Researcher: The binder covers a helix of its target, the strand beside it and some nearby loops. That target is subunit F of an archaeal V-type ATP synthase, and the binder is an antibody Fv, numbered sequentially along each chain.

The target sequence is: MDIVVVGEENFTIGFRLAGVKRSIYAQYPEEYERALDGLLTDATAGIVIIPHHILHELSSSLRRRIEETTQPVVFPVGEKRNIDIKNQIIKVVGVDLWK

The starting Fv is: VH: QVQLQQSGAELVKPGASVKLSCKASGYTFTSYFMQWVKQRPGQGLEWIGEILPQIDLTNYNQKFKGKATLTVDTSSSTAYMQLSSLTSEDSAVYYCANPLGDVQYWGQGTTLTVSS VL: DVVMTQTPLSLPVSLGDQASISCRSSQSLDSKYGYTYLHWYLQKPGQSPKLLIYKASNRASGVPDRFSGSGSGTDFTLKISRVEAEDLGVYFCSQHRHDPPTFGGGTKLEIK

Predicted complex (target, then binder):
Amino acid sequence: MDIVVVGEENFTIGFRLAGVKRSIYAQYPEEYERALDGLLTDATAGIVIIPHHILHELSSSLRRRIEETTQPVVFPVGEKRNIDIKNQIIKVVGVDLWK
Amino acid sequence: QVQLQQSGAELVKPGASVKLSCKASGYTFTSYFMQWVKQRPGQGLEWIGEILPQIDLTNYNQKFKGKATLTVDTSSSTAYMQLSSLTSEDSAVYYCANPLGDVQYWGQGTTLTVSS
Amino acid sequence: DVVMTQTPLSLPVSLGDQASISCRSSQSLDSKYGYTYLHWYLQKPGQSPKLLIYKASNRASGVPDRFSGSGSGTDFTLKISRVEAEDLGVYFCSQHRHDPPTFGGGTKLEIK
Repeated sequence: MDIVVVGEENFTIGFRLAGVKRSIYAQYPEEYERALDGLLTDATAGIVIIPHHILHELSSSLRRRIEETTQPVVFPVGEKRNIDIKNQIIKVVGVDLWK
Repeated sequence: QVQLQQSGAELVKPGASVKLSCKASGYTFTSYFMQWVKQRPGQGLEWIGEILPQIDLTNYNQKFKGKATLTVDTSSSTAYMQLSSLTSEDSAVYYCANPLGDVQYWGQGTTLTVSS
Repeated sequence: DVVMTQTPLSLPVSLGDQASISCRSSQSLDSKYGYTYLHWYLQKPGQSPKLLIYKASNRASGVPDRFSGSGSGTDFTLKISRVEAEDLGVYFCSQHRHDPPTFGGGTKLEIK
């Protein structure tokens, strides 16, 4: 099960440097909508990381699917605390995925 | 440096199919949507569709469903668009394009002429 | 589909003039989070389009400050404060808020 980060370069770079191997560039709500819609049916995606602010621009139907789906887990992260992101993921998942 | 290198001009007969290519370099091919745009002579741009190579996800403008088929070969970082059942209305310049933050990259365009 | 209407279709100018190009959308391009998904492109003869302005008012990298974009909702304007020869060509607006993305019909900026 992979970790996938979705966002613009300034959001994804920290995760990629921390060892997240899958990234998808998105900048428009429709791009996020389409990418997430596809990732929710991807059997290899375990965790999908998105910027927190985009969550409120997604359709209500997609937000509902995100809340209900157990694989992948869609994990919204605040952009201003990129240094804390690795620690937040370790707390949720229970393992250090960068080791 | 990002480059999108498109295949050369095509002259084809009505009713045929053609497969256009767009070879990408200078960025991580699988992380970005590849978009395709049609431009008919004079002016007028139409968005055809897009493909996300990482998960082979396609989205089409309804006007082009059944006309265009988007595929990728991730080993060669190349996107393809097949146009089927060609008519004179399909004569245009076709672009592949890849938005990257506040900079967008477009291929040089492929001219398709459908003529009897 | 969202219809993008550009005016004028042709804009003849003298070098050094101010130029103003209008783009109107049939639906609002604003997001709830405060972004406006309207872009401007310049296409010179024999070339592919190049991004000038993204999200209504932001200049793309390398674009001179004589270009400015403004507007929100359904009404948008591109201004060129002092037209130079390199600015001649066809200008397009596009929207990326609603599926499918759509383009304006273009405005040709040309010498009087």

How do they meet?

Modeller: VH lies along the target strand from Arg22 to Tyr25 and the helix around Ala35, while VL reaches Tyr28, Pro29, Glu30 and Glu57. All structures and binding effects here are model predictions, and experiments might show something different.

Researcher: The first round is VL H96Y, in CDR-L3. What happens?

Modeller: Predicted binding is essentially unchanged, so the starting design stays as the reference, the best so far. Histidine and tyrosine both only graze the target's Glu30, and the larger ring adds no apparent grip.

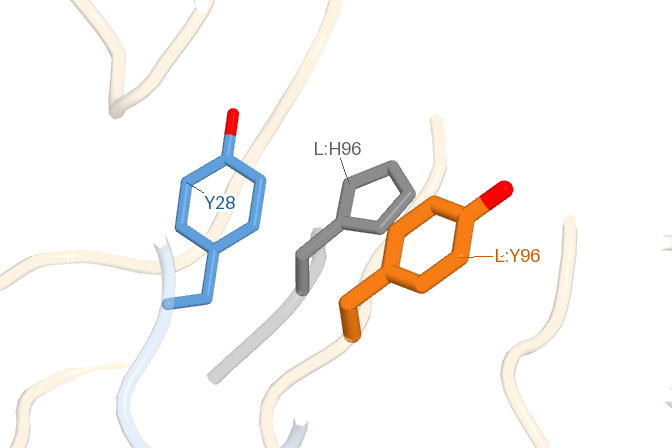
VL H96Y is shown near target Tyr28, with the old side chain gray, the new one orange and target residues blue. Each close-up shows one of several predicted models, with close polar atoms joined by dashes; the text follows the consensus of the predictions, so the two can differ.

Researcher: What about VH Y32R and I55L with VL K55E?

Modeller: That set is predicted to diminish binding sharply. In the reference, VH Tyr32 rests against target Tyr25, VH Ile55 against Gly38 and Leu39, and VL Lys55 brushes Gln27. The variant cannot be placed reliably, so no single change can be blamed.

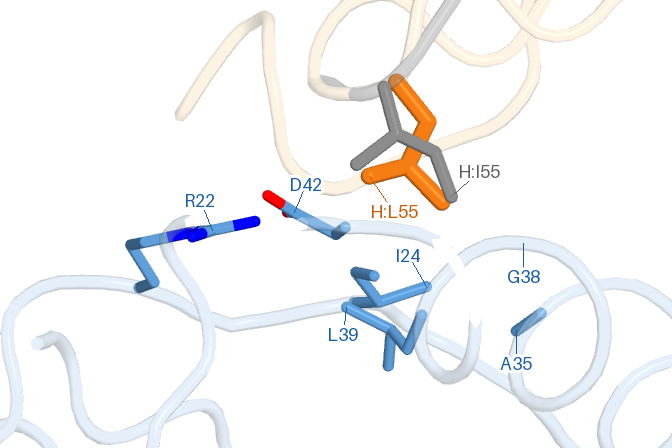
VH I55L is shown with target Ile24, Ala35, Gly38 and Leu39.

Researcher: And VH S31A and Y32I with VL D99Y?

Modeller: The variant underperforms in silico. VH Ala31 keeps the backbone pairing with target Tyr25 but loses serine's hydrogen bonds to Ser23, while VH Ile32 still touches Tyr25. VL Tyr99 gains contact with Arg34 and a backbone hydrogen bond to Glu30, but VL Tyr33 leaves Glu57. The lost hydrogen bonds are one possible cause.

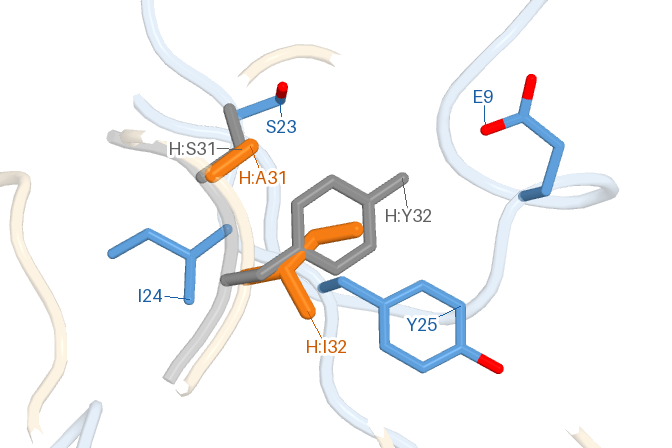
VH S31A and Y32I are shown with target Glu9, Ser23, Ile24 and Tyr25.

Researcher: How do VH S31I, F33W and N59V fare?

Modeller: Together they are expected to reduce affinity greatly. The original Ser31 bonds to the target strand, Phe33 lies against Ala35, and Asn59 skims Arg34. Added bulk or lost polarity could matter, but there is no trustworthy pose to inspect.

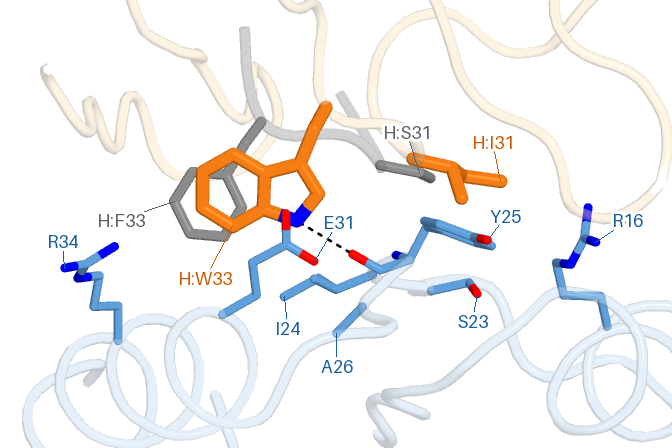
VH S31I and F33W are shown with target Ser23, Tyr25, Glu31 and Arg34.

Researcher: What does VH L100V do in CDR-H3?

Modeller: It ranks about level with the reference. Leucine only brushes target Tyr25 and the shorter valine makes no lasting contact, so there seems little to lose.

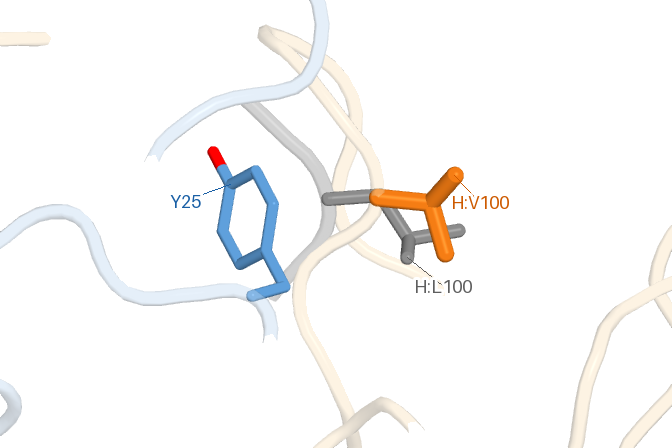
VH L100V is shown beside target Tyr25.

Researcher: And VH L52F, in CDR-H2?

Modeller: It is predicted to bind far worse. Leucine nestles against target Ile24, whereas the phenylalanine variant has no dependable placement. A rigid ring may be too large for this spot between strand and helix.

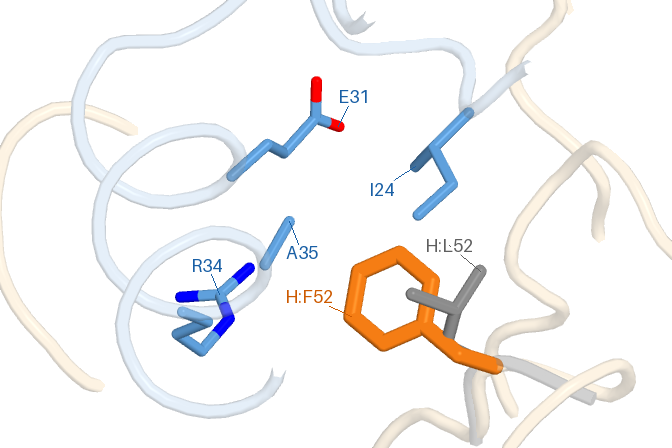
VH L52F, laid onto the earlier design's pose, is shown with target Ile24, Glu31, Arg34 and Ala35.

Researcher: What about VH S31G, in CDR-H1?

Modeller: This ranks lower. Like alanine, glycine preserves the backbone pairing with target Tyr25 and gives up the hydrogen bonds to Ser23. Because the change stands alone, it suggests more directly that a polar side chain is useful here.

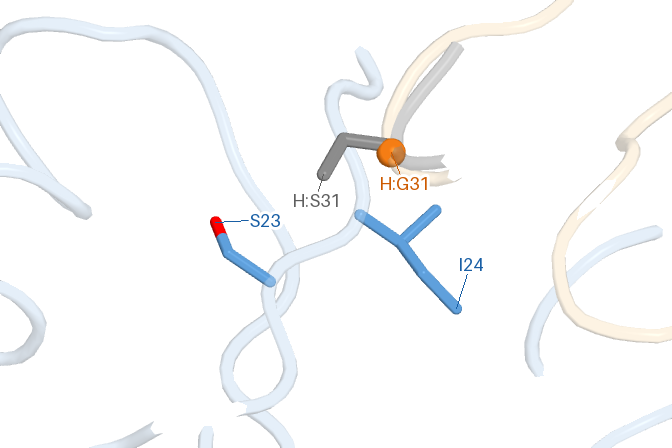
VH S31G is shown with target Ser23 and Ile24.

Researcher: How does VH L52Y do?

Modeller: It underperforms badly in silico. Leucine's fit against target Ile24 again gives way to an uncertain pose. With phenylalanine and tyrosine behaving alike, ring bulk is a likelier problem than the hydroxyl.

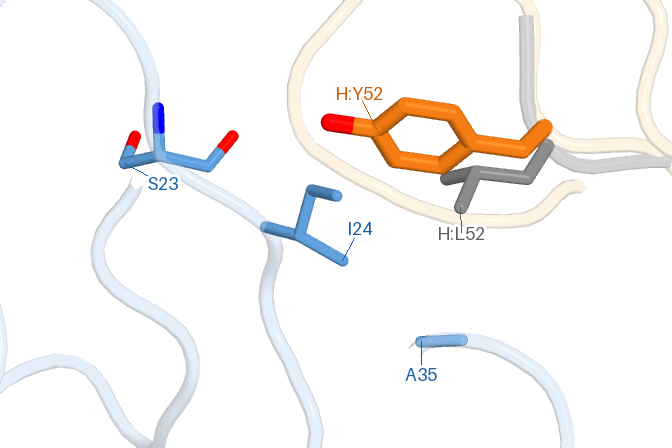
VH L52Y, laid onto the earlier design's pose, is shown with target Ser23, Ile24 and Ala35.

Researcher: And VH Q54W, in the same loop?

Modeller: A large drop in affinity is expected. Glutamine lies against target Arg22 and Ile24 and hydrogen-bonds to Arg22 and the Ser23 backbone. The variant has no convincing pose, plausibly because a bulky indole cannot reproduce the slim amide's bonding.

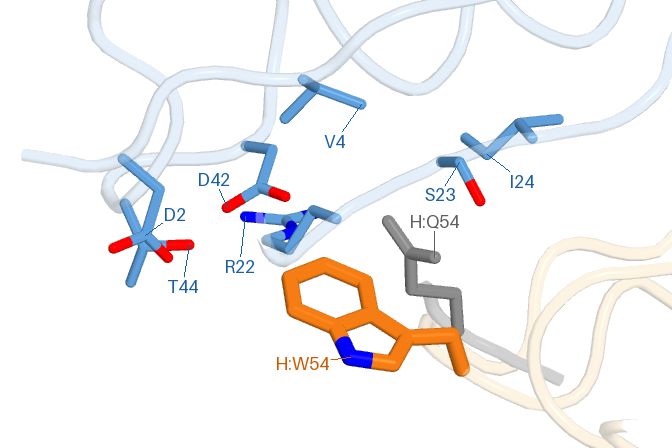
VH Q54W, laid onto the earlier design's pose, is shown with target Val4, Arg22, Ser23 and Ile24.

Researcher: What comes of VH S31D, I55L and G101S?

Modeller: This combination is predicted to boost binding and becomes the reference. Asp31 loses the bond to the target's Ser23 backbone, but still hydrogen-bonds to that residue, sits snugly against it and pairs with Tyr25. Leu55 keeps Gly38 and Leu39 and also reaches Asp42. Ser101 makes a backbone hydrogen bond to Tyr25, which glycine only grazed.

The credit cannot be divided, though Leu55's presence suggests that it alone does not explain the second round.

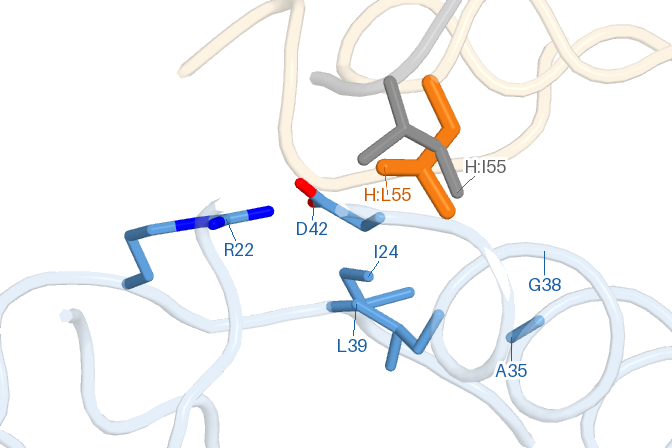
VH I55L is shown with target Ala35, Gly38, Leu39 and Asp42.

Researcher: On that reference, what does VL Y33F do in CDR-L1?

Modeller: It makes no appreciable difference in silico and is not kept. Both rings lie against target His53, and phenylalanine also touches His56. The hydroxyl appears dispensable.

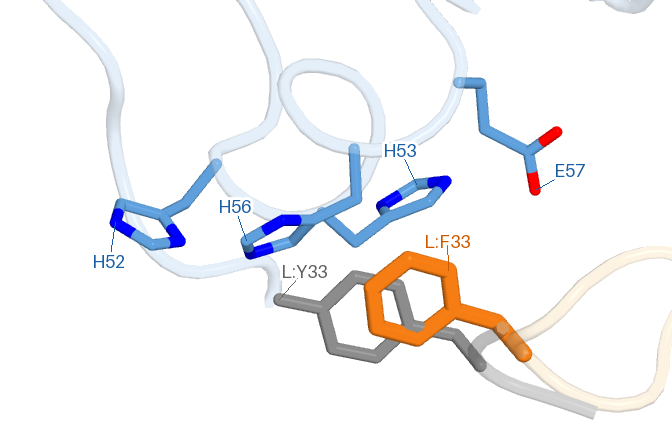
VL Y33F is shown with target His52, His53, His56 and Glu57.

Researcher: And VH L57F and S101A with VL Y35F?

Modeller: They rank far lower. VH Phe57 adds target Asp37 to leucine's contact with Gly38, and VL Phe35 grazes Glu57 where tyrosine had no steady partner. VH Ala101 loses the backbone hydrogen bond to Tyr25 and just brushes Tyr28. A shifted CDR-H3 could be responsible, but these changes are not separated.

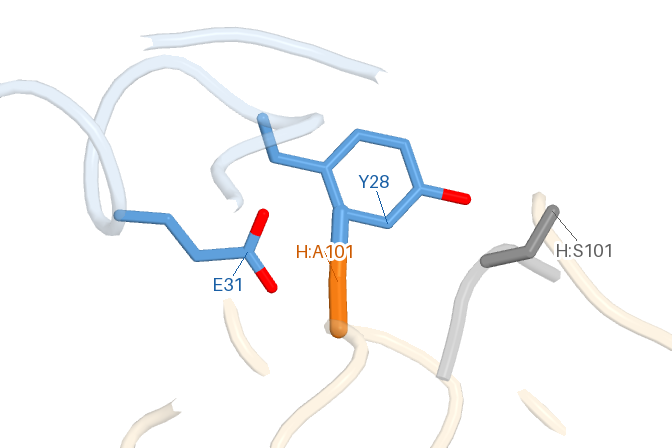
VH S101A is shown with target Tyr28 and Glu31, with the old binder laid onto the new pose.

Researcher: What about VH L100Q?

Modeller: It is expected to enhance affinity and is carried forward. Leucine has no stable contact in the reference, while glutamine settles against target Tyr25. Nearby, VH Tyr32 gains a hydrogen bond to Glu9, and VH Ser101 gains bonds to Glu8 and Tyr25. A long polar side chain may seat the loop better here than leucine or valine.

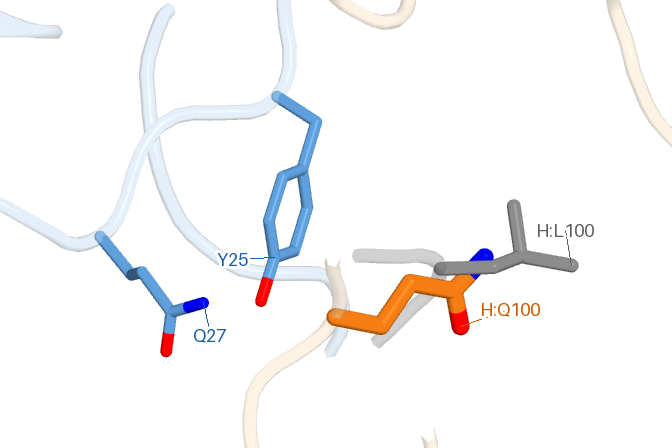
VH L100Q is shown with target Tyr25 and Gln27.

Researcher: How about VH Y32E and S101R with VL Y33I?

Modeller: That variant is predicted to bind worse. VH Glu32 still touches target Tyr25 but loses the bond to Glu9. VH Arg101 forms a salt bridge with Glu9 and leans on Tyr25, giving up serine's hydrogen bonds to Glu8 and Tyr25. VL Ile33 touches His53 and Glu57 but loses a backbone bond to the latter.

VH Gln100 gains contact with Glu31, while VL Lys55 loses its salt bridge to Glu8. The gains apparently fail to replace the polar network, though no change is isolated.

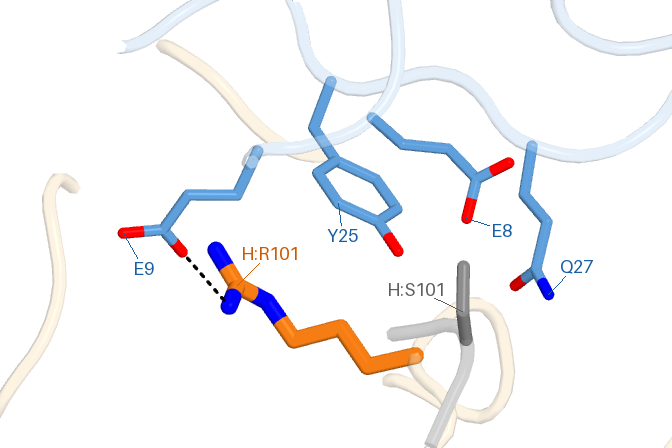
VH S101R is shown with target Glu8, Glu9, Tyr25 and Gln27.

Researcher: And VH L57V, in CDR-H2?

Modeller: It outperforms the reference in silico and replaces it. Leucine and valine both rest against target Arg34, so that contact does not explain the gain. Elsewhere, VH Leu55 picks up Ala35 and VL His96 hydrogen-bonds to Glu30, while VL Asp99 loses a salt bridge to Arg34. The smaller side chain may let the Fv settle differently against the helix.

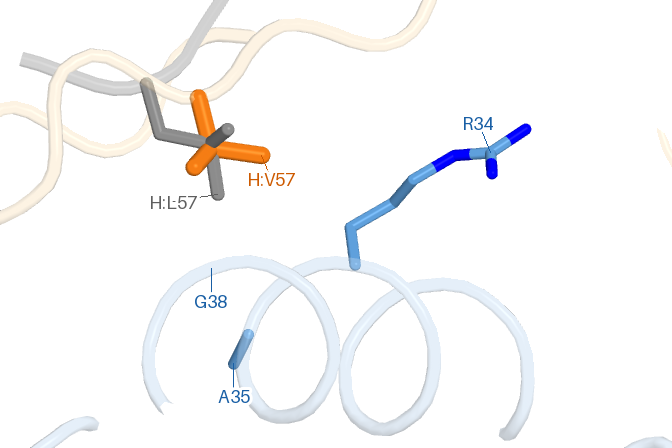
VH L57V is shown with target Arg34, Ala35 and Gly38.

Researcher: Which design is best overall?

Modeller: This last one, carrying VH S31D, I55L, L57V, L100Q and G101S. It ranks far higher than the start, with a confidently predicted interface.

Its sequence is: VH: QVQLQQSGAELVKPGASVKLSCKASGYTFTDYFMQWVKQRPGQGLEWIGEILPQLDVTNYNQKFKGKATLTVDTSSSTAYMQLSSLTSEDSAVYYCANPQSDVQYWGQGTTLTVSS VL: DVVMTQTPLSLPVSLGDQASISCRSSQSLDSKYGYTYLHWYLQKPGQSPKLLIYKASNRASGVPDRFSGSGSGTDFTLKISRVEAEDLGVYFCSQHRHDPPTFGGGTKLEIK

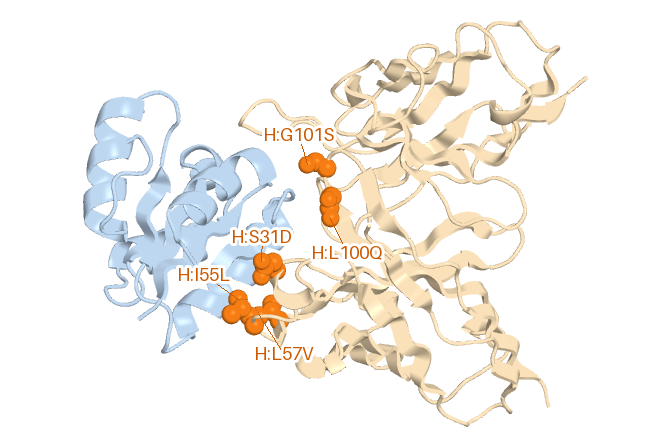
The whole final complex is shown with the target pale blue, the binder pale orange and side chains that differ from the start as orange spheres.

Researcher: So what does this target want from a binder?

Modeller: The predictions favor hydrogen bonding along its exposed strand. That means a small polar residue at VH 31 for Ser23, glutamine at VH 54 for Arg22 and the Ser23 backbone, and serine at VH 101 for Glu8 and Tyr25. Tyrosine at VH 32 lies against Tyr25, and glutamine is preferred at VH 100, perhaps indirectly, since it has no clear contact in the final model.

Over Ile24 and the helix, they favor aliphatic side chains: leucine at VH 52 and 55, and compact valine at VH 57. VL completes the modelled interface, with Tyr37 against the target's Tyr28 and Pro29, Lys55 paired with Glu8, and His96 bonded to Glu30.

They argue against aromatic bulk at VH 52 or 54 and against removing the polar group at VH 31. Sets of changes that disturb the bonds around VH 101 also fare poorly in the predictions, even when they bring new contacts.